Antibody Fv substitutions against a vigilin-like protein

The target is a vigilin-like protein from Euteleostomi, possibly a single domain of it. Its site combines a stretch of helix bearing arginine and isoleucine with a nearby segment rich in proline and polar residues.

Target sequence: ENERTKDLIVEQRFHRTIIGQKGEKIKEVRDKFPEVIINFPDPSQKSDIVQLRGPKNEVEKCAKFLQKIIADLIENSFSLSVPIFKQFHKNIIGKGGANIKKVRL

Starting Fv sequences: VH: EVQLQESGTELVKPGASVKISCKASGYISKNAVVHWVKQRPEQGLEWIGYIDLGDGDTKYNEKFKVKATLTADQSSSTAYMQLNSLTSEDSAVYFCKRLDKDEVGAQYWGQGTTLTVSS VL: DIELTQSPSSLSASLGGKVTITCKASQDADDDLGWYQHKPGKGPRLLIHYSYLSMPGIPSRFRGSGSGRDYSFSISNLEGGDIATYYCLQYLDPPTFGGGTKLEIK

Backbone model:
Amino acid sequence: ENERTKDLIVEQRFHRTIIGQKGEKIKEVRDKFPEVIINFPDPSQKSDIVQLRGPKNEVEKCAKFLQKIIADLIENSFSLSVPIFKQFHKNIIGKGGANIKKVRL
Amino acid sequence: EVQLQESGTELVKPGASVKISCKASGYISKNAVVHWVKQRPEQGLEWIGYIDLGDGDTKYNEKFKVKATLTADQSSSTAYMQLNSLTSEDSAVYFCKRLDKDEVGAQYWGQGTTLTVSS
Amino acid sequence: DIELTQSPSSLSASLGGKVTITCKASQDADDDLGWYQHKPGKGPRLLIHYSYLSMPGIPSRFRGSGSGRDYSFSISNLEGGDIATYYCLQYLDPPTFGGGTKLEIK
Repeated sequence: ENERTKDLIVEQRFHRTIIGQKGEKIKEVRDKFPEVIINFPDPSQKSDIVQLRGPKNEVEKCAKFLQKIIADLIENSFSLSVPIFKQFHKNIIGKGGANIKKVRL
Repeated sequence: EVQLQESGTELVKPGASVKISCKASGYISKNAVVHWVKQRPEQGLEWIGYIDLGDGDTKYNEKFKVKATLTADQSSSTAYMQLNSLTSEDSAVYFCKRLDKDEVGAQYWGQGTTLTVSS
Repeated sequence: DIELTQSPSSLSASLGGKVTITCKASQDADDDLGWYQHKPGKGPRLLIHYSYLSMPGIPSRFRGSGSGRDYSFSISNLEGGDIATYYCLQYLDPPTFGGGTKLEIK
């Protein structure tokens, strides 16, 4: 079996954006890479890791796809965001990055 | 197999303090967070707070901020919860939950510590 | 605090059947909702988080859904090992739990 597990570094603040509302965005990724299992850490885990598992070549392709999405999010977040502190990492920044009053676990 | 060992069952008098420990048996990552949860039959489950074992960062449910103090010993990778000024309302089962920050889905629970506060 | 009203408080079902448990939040929980299984003598096990994403290794017969204030959890093809109390949990500040649903299988 040529299965591979790859831990992709994704800041927790982007996990919800990658999942999308009602899972719409992560469904698009799963449909594009149906052999890749994508596991997100629980919010209480406070982890910046997303796990990819599947055939080696598909895992690498999926990782590159997600890294492009993440790179775009970082670029847009820097342009539009308010200062982000560790305690605010859990908040969803996604709707323009202006929601600095929300605090999550 | 990794399991968390909590302090044993405690019977204490009102006004006293107690310190509950949460220590992993075996080898596990020190890069973890520990959450504490209170369980009472009629009140259900309540989240008390967490402590990050790496840097000591804490967050408390405001309801418990005066009652509980969360600490950790980094060298032994042990989390502690001290409960002060005990009353009968503090009688409960207390669970710790350890979450490894470097492995998605890696979580471990203590067996629970039963605290009974009675005169 | 966000209050979670979980229904029903107890449930009885047959092997191979399906059950559904609901969890209603007093405020929008923004899909920050998980489902725990708690068996006597064991620590709670997180099954579902982000409303509908399974934890690693959780069988697909455990499913979550919902958004906003209204969430549901189902177990299909019930097995004897599913006898447990199930809780919803929301992760906004502070995290809070539903009252639990005790599942019995006859």

All structures and binding outcomes here come from computational prediction, not from measurement. Numbering is sequential along each chain. Binder residues are labelled heavy-chain or light-chain, and all others belong to the target.

At the start, the heavy chain surrounds S44, Q45 and K46, while the light chain meets R16, I19, D42 and P43. Each design is built on and compared with the baseline, the best design so far.

1. Problem: What do heavy-chain V104L and light-chain Y50F do together? Solution: The calculation strongly disfavors them and yields no reliable pose. In the baseline, the CDR-H3 valine rests against N39, F40, P41, I49 and Q51, and the CDR-L2 tyrosine against R16, I19 and P43. Leucine may crowd its site, or the missing hydroxyl may matter.

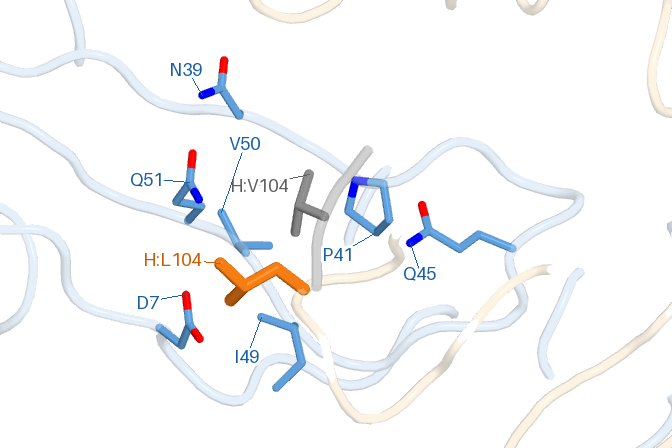
Heavy-chain V104L is overlaid on the baseline pose near N39, P41 and I49, with the old side chain gray, the new orange and target residues blue. Dashes in these pictures mark polar contacts in a single prediction; the description keeps to bonds found in a majority of the models.

2. Problem: How does heavy-chain V104P fare? Solution: It is favored by the calculation and enters the baseline. Proline keeps the contacts with N39, P41, I49 and Q51, but not F40. Its compact ring may steady CDR-H3, outweighing the loss of light-chain salt bridges to R104 and a hydrogen bond to the K22 backbone.

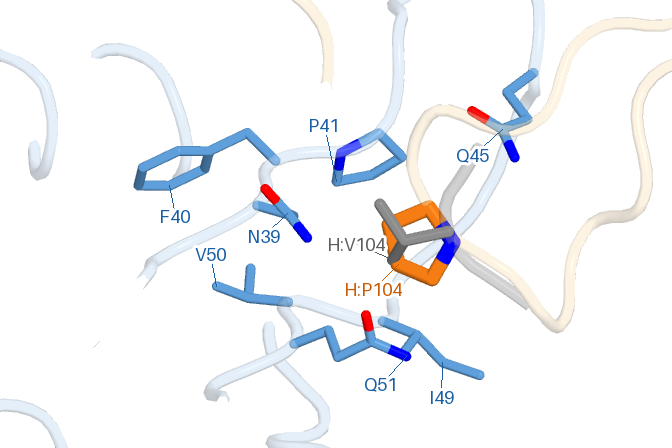
Heavy-chain V104P is shown with N39, P41, I49 and Q51.

3. Problem: What follows from light-chain D31E and D32Y in CDR-L1? Solution: The calculation favors the pair, and both are carried forward. The old aspartates only grazed the target. In a shifted pose, glutamate lies against R16 and Q21, forms a salt bridge with R16 and hydrogen-bonds to the K22 backbone, while tyrosine meets R16 and P43. Longer reach and a broad aromatic face may both help.

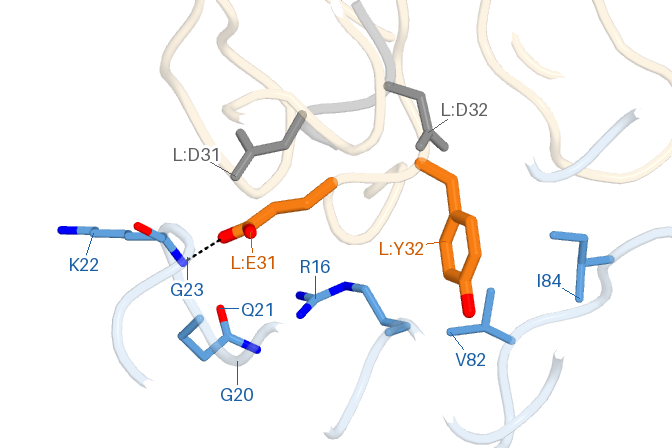
Light-chain D31E and D32Y are shown with R16, Q21 and K22.

4. Problem: What does heavy-chain G105L do in CDR-H3? Solution: It is strongly disfavored, with no dependable pose. The glycine backbone hydrogen-bonds to Q45, and a bulky side chain probably obstructs that close approach or distorts the loop.

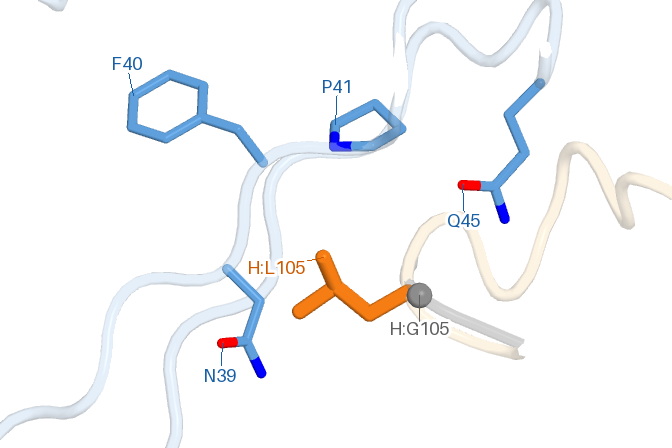
Heavy-chain G105L is overlaid on the baseline pose near P41 and Q45.

5. Problem: How do heavy-chain D57W and P104Y fare? Solution: The calculation strongly disfavors them, and the Fv binds in a different predicted pose. The CDR-H2 position trades its K46 salt bridge for contact with K68. Tyrosine leaves the proline's patch for L80, S81 and V82, suggesting that it is too large for the original site.

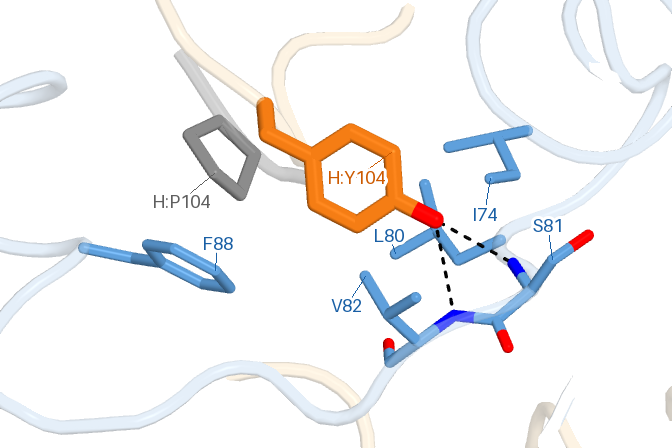
Heavy-chain P104Y is shown near L80, S81 and V82, with the old binder overlaid on the new pose.

6. Problem: What is the effect of light-chain L92N in CDR-L3? Solution: This substitution is strongly disfavored, and the complex cannot be placed reliably. The leucine has no persistent target contact in this baseline, so contacts do not explain the result.

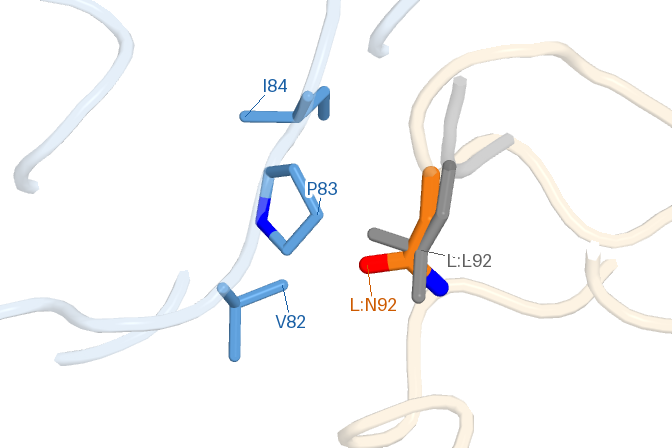
Light-chain L92N is overlaid on the baseline pose near V82, P83 and I84.

7. Problem: What about the neighboring substitution, light-chain Y91L? Solution: The calculation has no clear preference, so the baseline stands. Tyrosine hydrogen-bonds to D42 and touches D42, P43 and S44, whereas leucine touches P43 and I84. The hydrogen bond appears dispensable, or the new nonpolar contact offsets its loss.

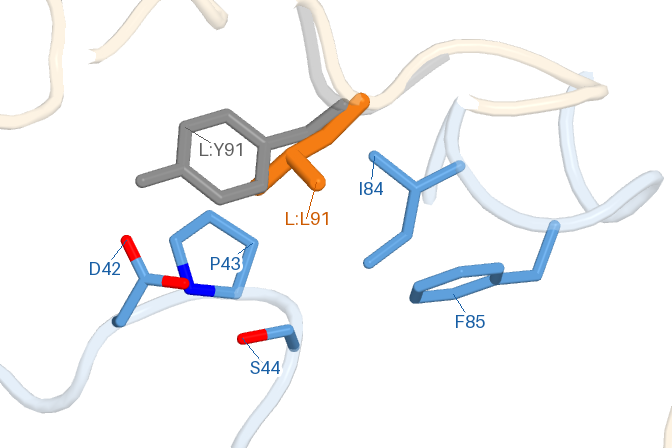
Light-chain Y91L is shown with D42, P43 and I84.

8. Problem: What do light-chain L92W and D93I do? Solution: They are strongly disfavored, leaving no trustworthy pose. Neither original residue holds a steady target contact, so the cause is unclear, though added nonpolar bulk could reshape CDR-L3.

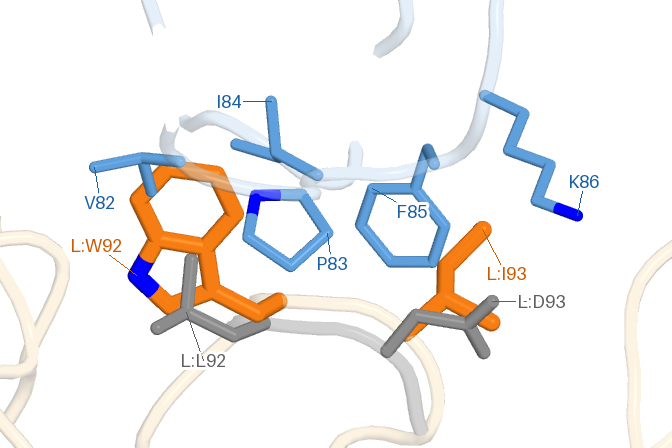
Light-chain L92W and D93I are overlaid on the baseline pose near P83, I84 and F85.

9. Problem: Does swapping the acids, with light-chain D30E and E31D, matter? Solution: The calculation strongly disfavors the swap. The pose shifts, and light-chain E30 keeps the backbone hydrogen bond to R16 but loses the salt bridge. Light-chain D31 merely brushes R16, Q21 and K22. Net charge is unchanged, so carboxylate placement seems to be what counts.

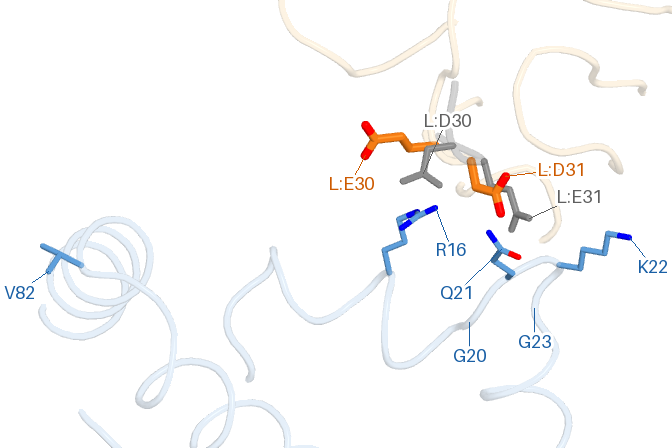
Light-chain D30E and E31D are shown with R16, Q21 and K22.

10. Problem: How does light-chain D30E fare with light-chain L53K? Solution: This pair is strongly disfavored and gives no reliable pose. It lengthens an acid already paired with R16 and puts a charge where the CDR-L2 leucine meets nonpolar I19 and F40. Either could be responsible.

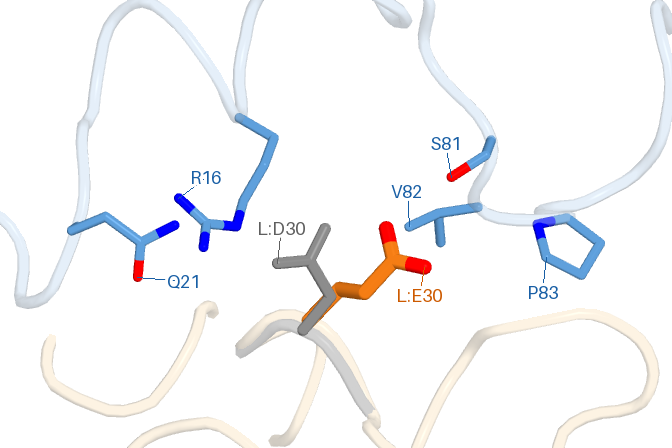
Light-chain D30E is overlaid on the baseline pose near R16 and Q21.

11. Problem: What does heavy-chain L99I do in CDR-H3? Solution: The calculation strongly disfavors it, and the pose becomes uncertain. Leucine fits against S44 and Q45. Isoleucine is the same size but branches closer to the backbone, which may spoil that fit.

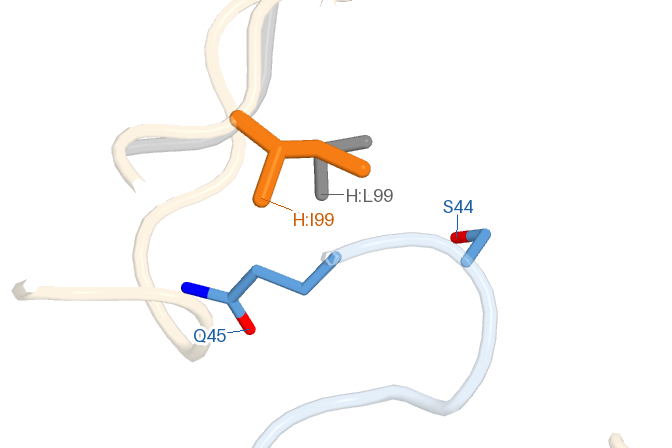
Heavy-chain L99I is overlaid on the baseline pose near S44 and Q45.

12. Problem: What follows from heavy-chain G54S and light-chain Y91N? Solution: Favored by the calculation, this design becomes the baseline. Asparagine gives up the tyrosine's D42 and S44 contacts, keeps P43, and gains packing and a backbone-to-backbone hydrogen bond with I93. Light-chain Y32 and L92 also pick up I92, so the smaller residue may let this target loop approach. The CDR-H2 position has no steady contact before or after, but a contribution from serine cannot be excluded.

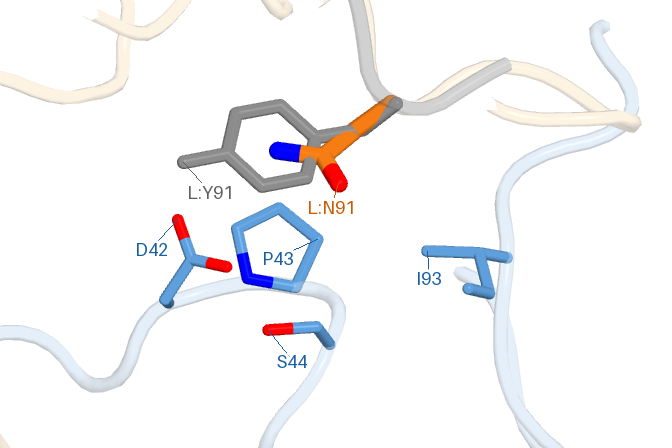
Light-chain Y91N is shown near D42, P43 and I93, with the old binder overlaid on the new pose.

13. Problem: How do heavy-chain D57I and light-chain L53I fare? Solution: They are strongly disfavored, with no dependable pose. The first removes an acid that pairs with K46, and the second alters the branching against I19. The lost salt bridge is a plausible cause, but it is not tested alone.

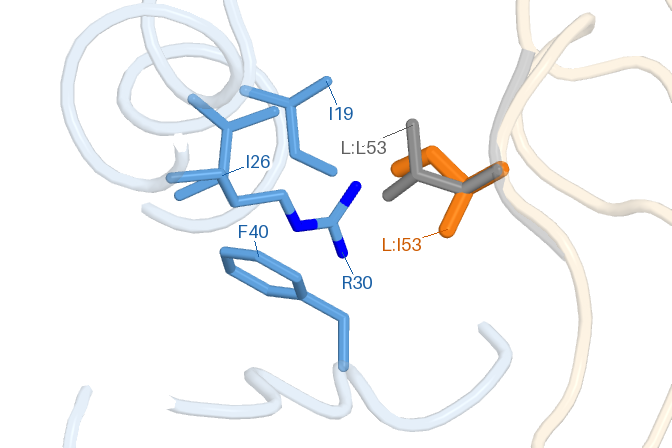
Light-chain L53I is overlaid on the baseline pose near I19, I26 and F40.

14. Problem: What do light-chain Y50R and L53F do in CDR-L2? Solution: The calculation strongly disfavors them and cannot settle on a pose. Arginine replaces a ring lying against R16, I19 and P43, and may repel R16. Phenylalanine may be too bulky for the leucine's place beside I19.

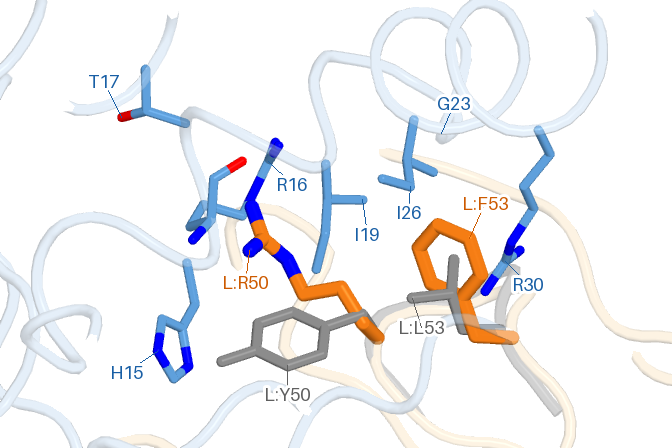
Light-chain Y50R and L53F are overlaid on the baseline pose near R16 and I19.

15. Problem: What is the effect of heavy-chain K101Y with light-chain Y32M? Solution: The pair is strongly disfavored, and no reliable pose emerges. Despite their like charges, the CDR-H3 lysine lies against K46, and its backbone hydrogen-bonds to S47. The light-chain tyrosine spans R16, P43 and I92. Lost packing may outweigh any relief of repulsion.

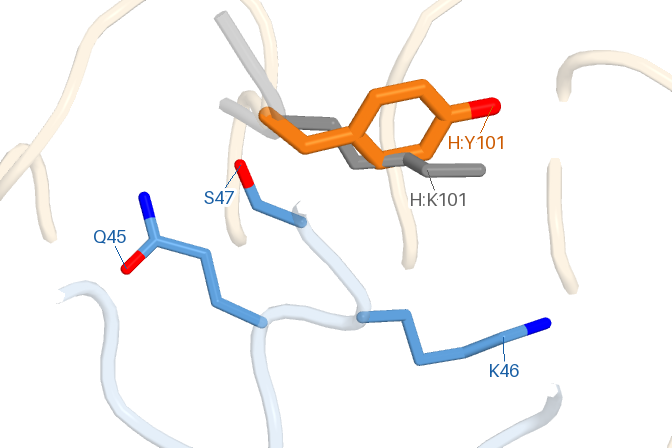
Heavy-chain K101Y is overlaid on the baseline pose near Q45, K46 and S47.

16. Problem: How do heavy-chain V33L and light-chain D28G fare? Solution: They are neither favored nor disfavored and are not kept. The CDR-H1 leucine reaches Q45 as well as K46, while the CDR-L1 position still lacks steady contact. Light-chain N91 gains a hydrogen bond to D42, but heavy-chain D52 and D57 lose their K46 salt bridges. The changes may roughly cancel.

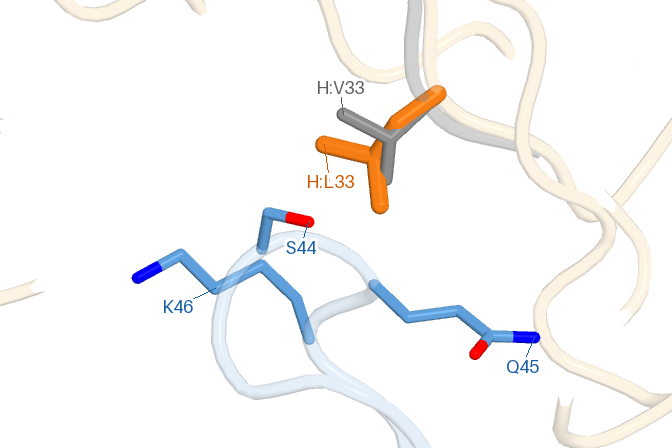
Heavy-chain V33L is shown with S44, Q45 and K46.

17. Problem: What do heavy-chain Y50M and light-chain E31W do? Solution: The calculation strongly disfavors them. In CDR-H2, methionine keeps the K46 contact but loses I93. Tryptophan touches R16, G20 and Q21 without the glutamate's salt bridge or hydrogen bond. The heavy-chain D57 salt bridge and light-chain packing on I92 also disappear, and a new contact between heavy-chain V33 and Q45 apparently cannot compensate.

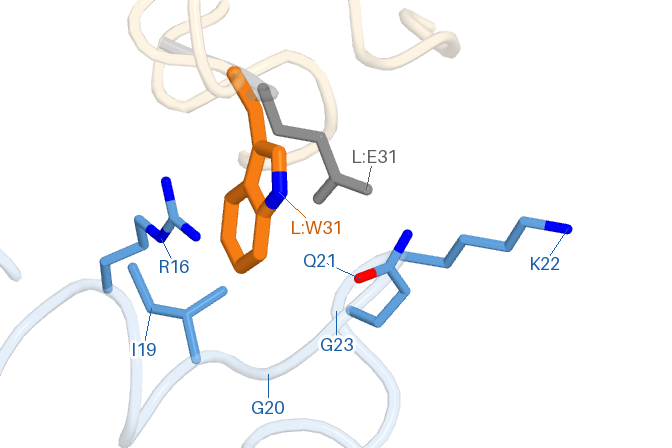
Light-chain E31W is shown with R16, G20 and Q21.

The best overall is design 12, which the calculation strongly favors over the start, with a confidently predicted interface. It carries heavy-chain G54S and V104P and light-chain D31E, D32Y and Y91N.

Final Fv sequences: VH: EVQLQESGTELVKPGASVKISCKASGYISKNAVVHWVKQRPEQGLEWIGYIDLSDGDTKYNEKFKVKATLTADQSSSTAYMQLNSLTSEDSAVYFCKRLDKDEPGAQYWGQGTTLTVSS VL: DIELTQSPSSLSASLGGKVTITCKASQDADEYLGWYQHKPGKGPRLLIHYSYLSMPGIPSRFRGSGSGRDYSFSISNLEGGDIATYYCLQNLDPPTFGGGTKLEIK

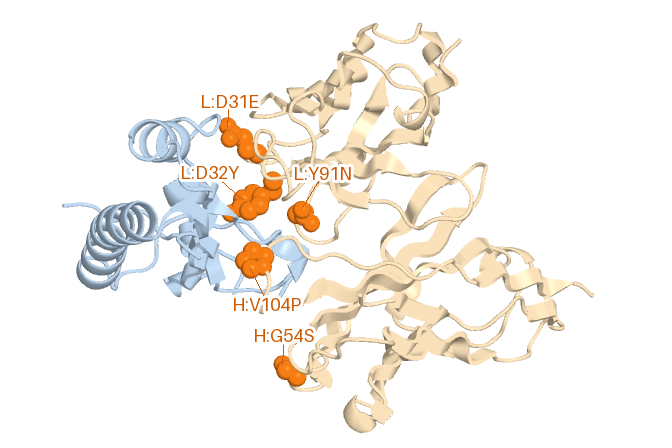
The final complex shows the target in pale blue, the binder in pale orange and the side chains that differ from the start as orange spheres.

What does this target want from a binder? Around R16, the predictions favor acids of particular lengths, light-chain D30 and E31, beside the aromatic rings of light-chain Y32 and Y50, with light-chain L53 against I19. Around K46, they favor the acids heavy-chain D52 and D57 and the ring of heavy-chain Y50. In CDR-H3 they favor a close fit: heavy-chain L99 on S44 and Q45, compact heavy-chain P104 against P41 and I49, and heavy-chain G105 bonded to Q45. Light-chain position 91 accepts several side chains, with asparagine in the best design meeting I93, next to a retained light-chain L92.

The predictions disfavor bulk at heavy-chain position 105, isoleucine at heavy-chain position 99 and asparagine at light-chain position 92. Less certainly, because the substitutions come in pairs, they also disfavor enlarging heavy-chain position 104, moving or removing the acids facing R16, and placing positive charge near R16 and I19.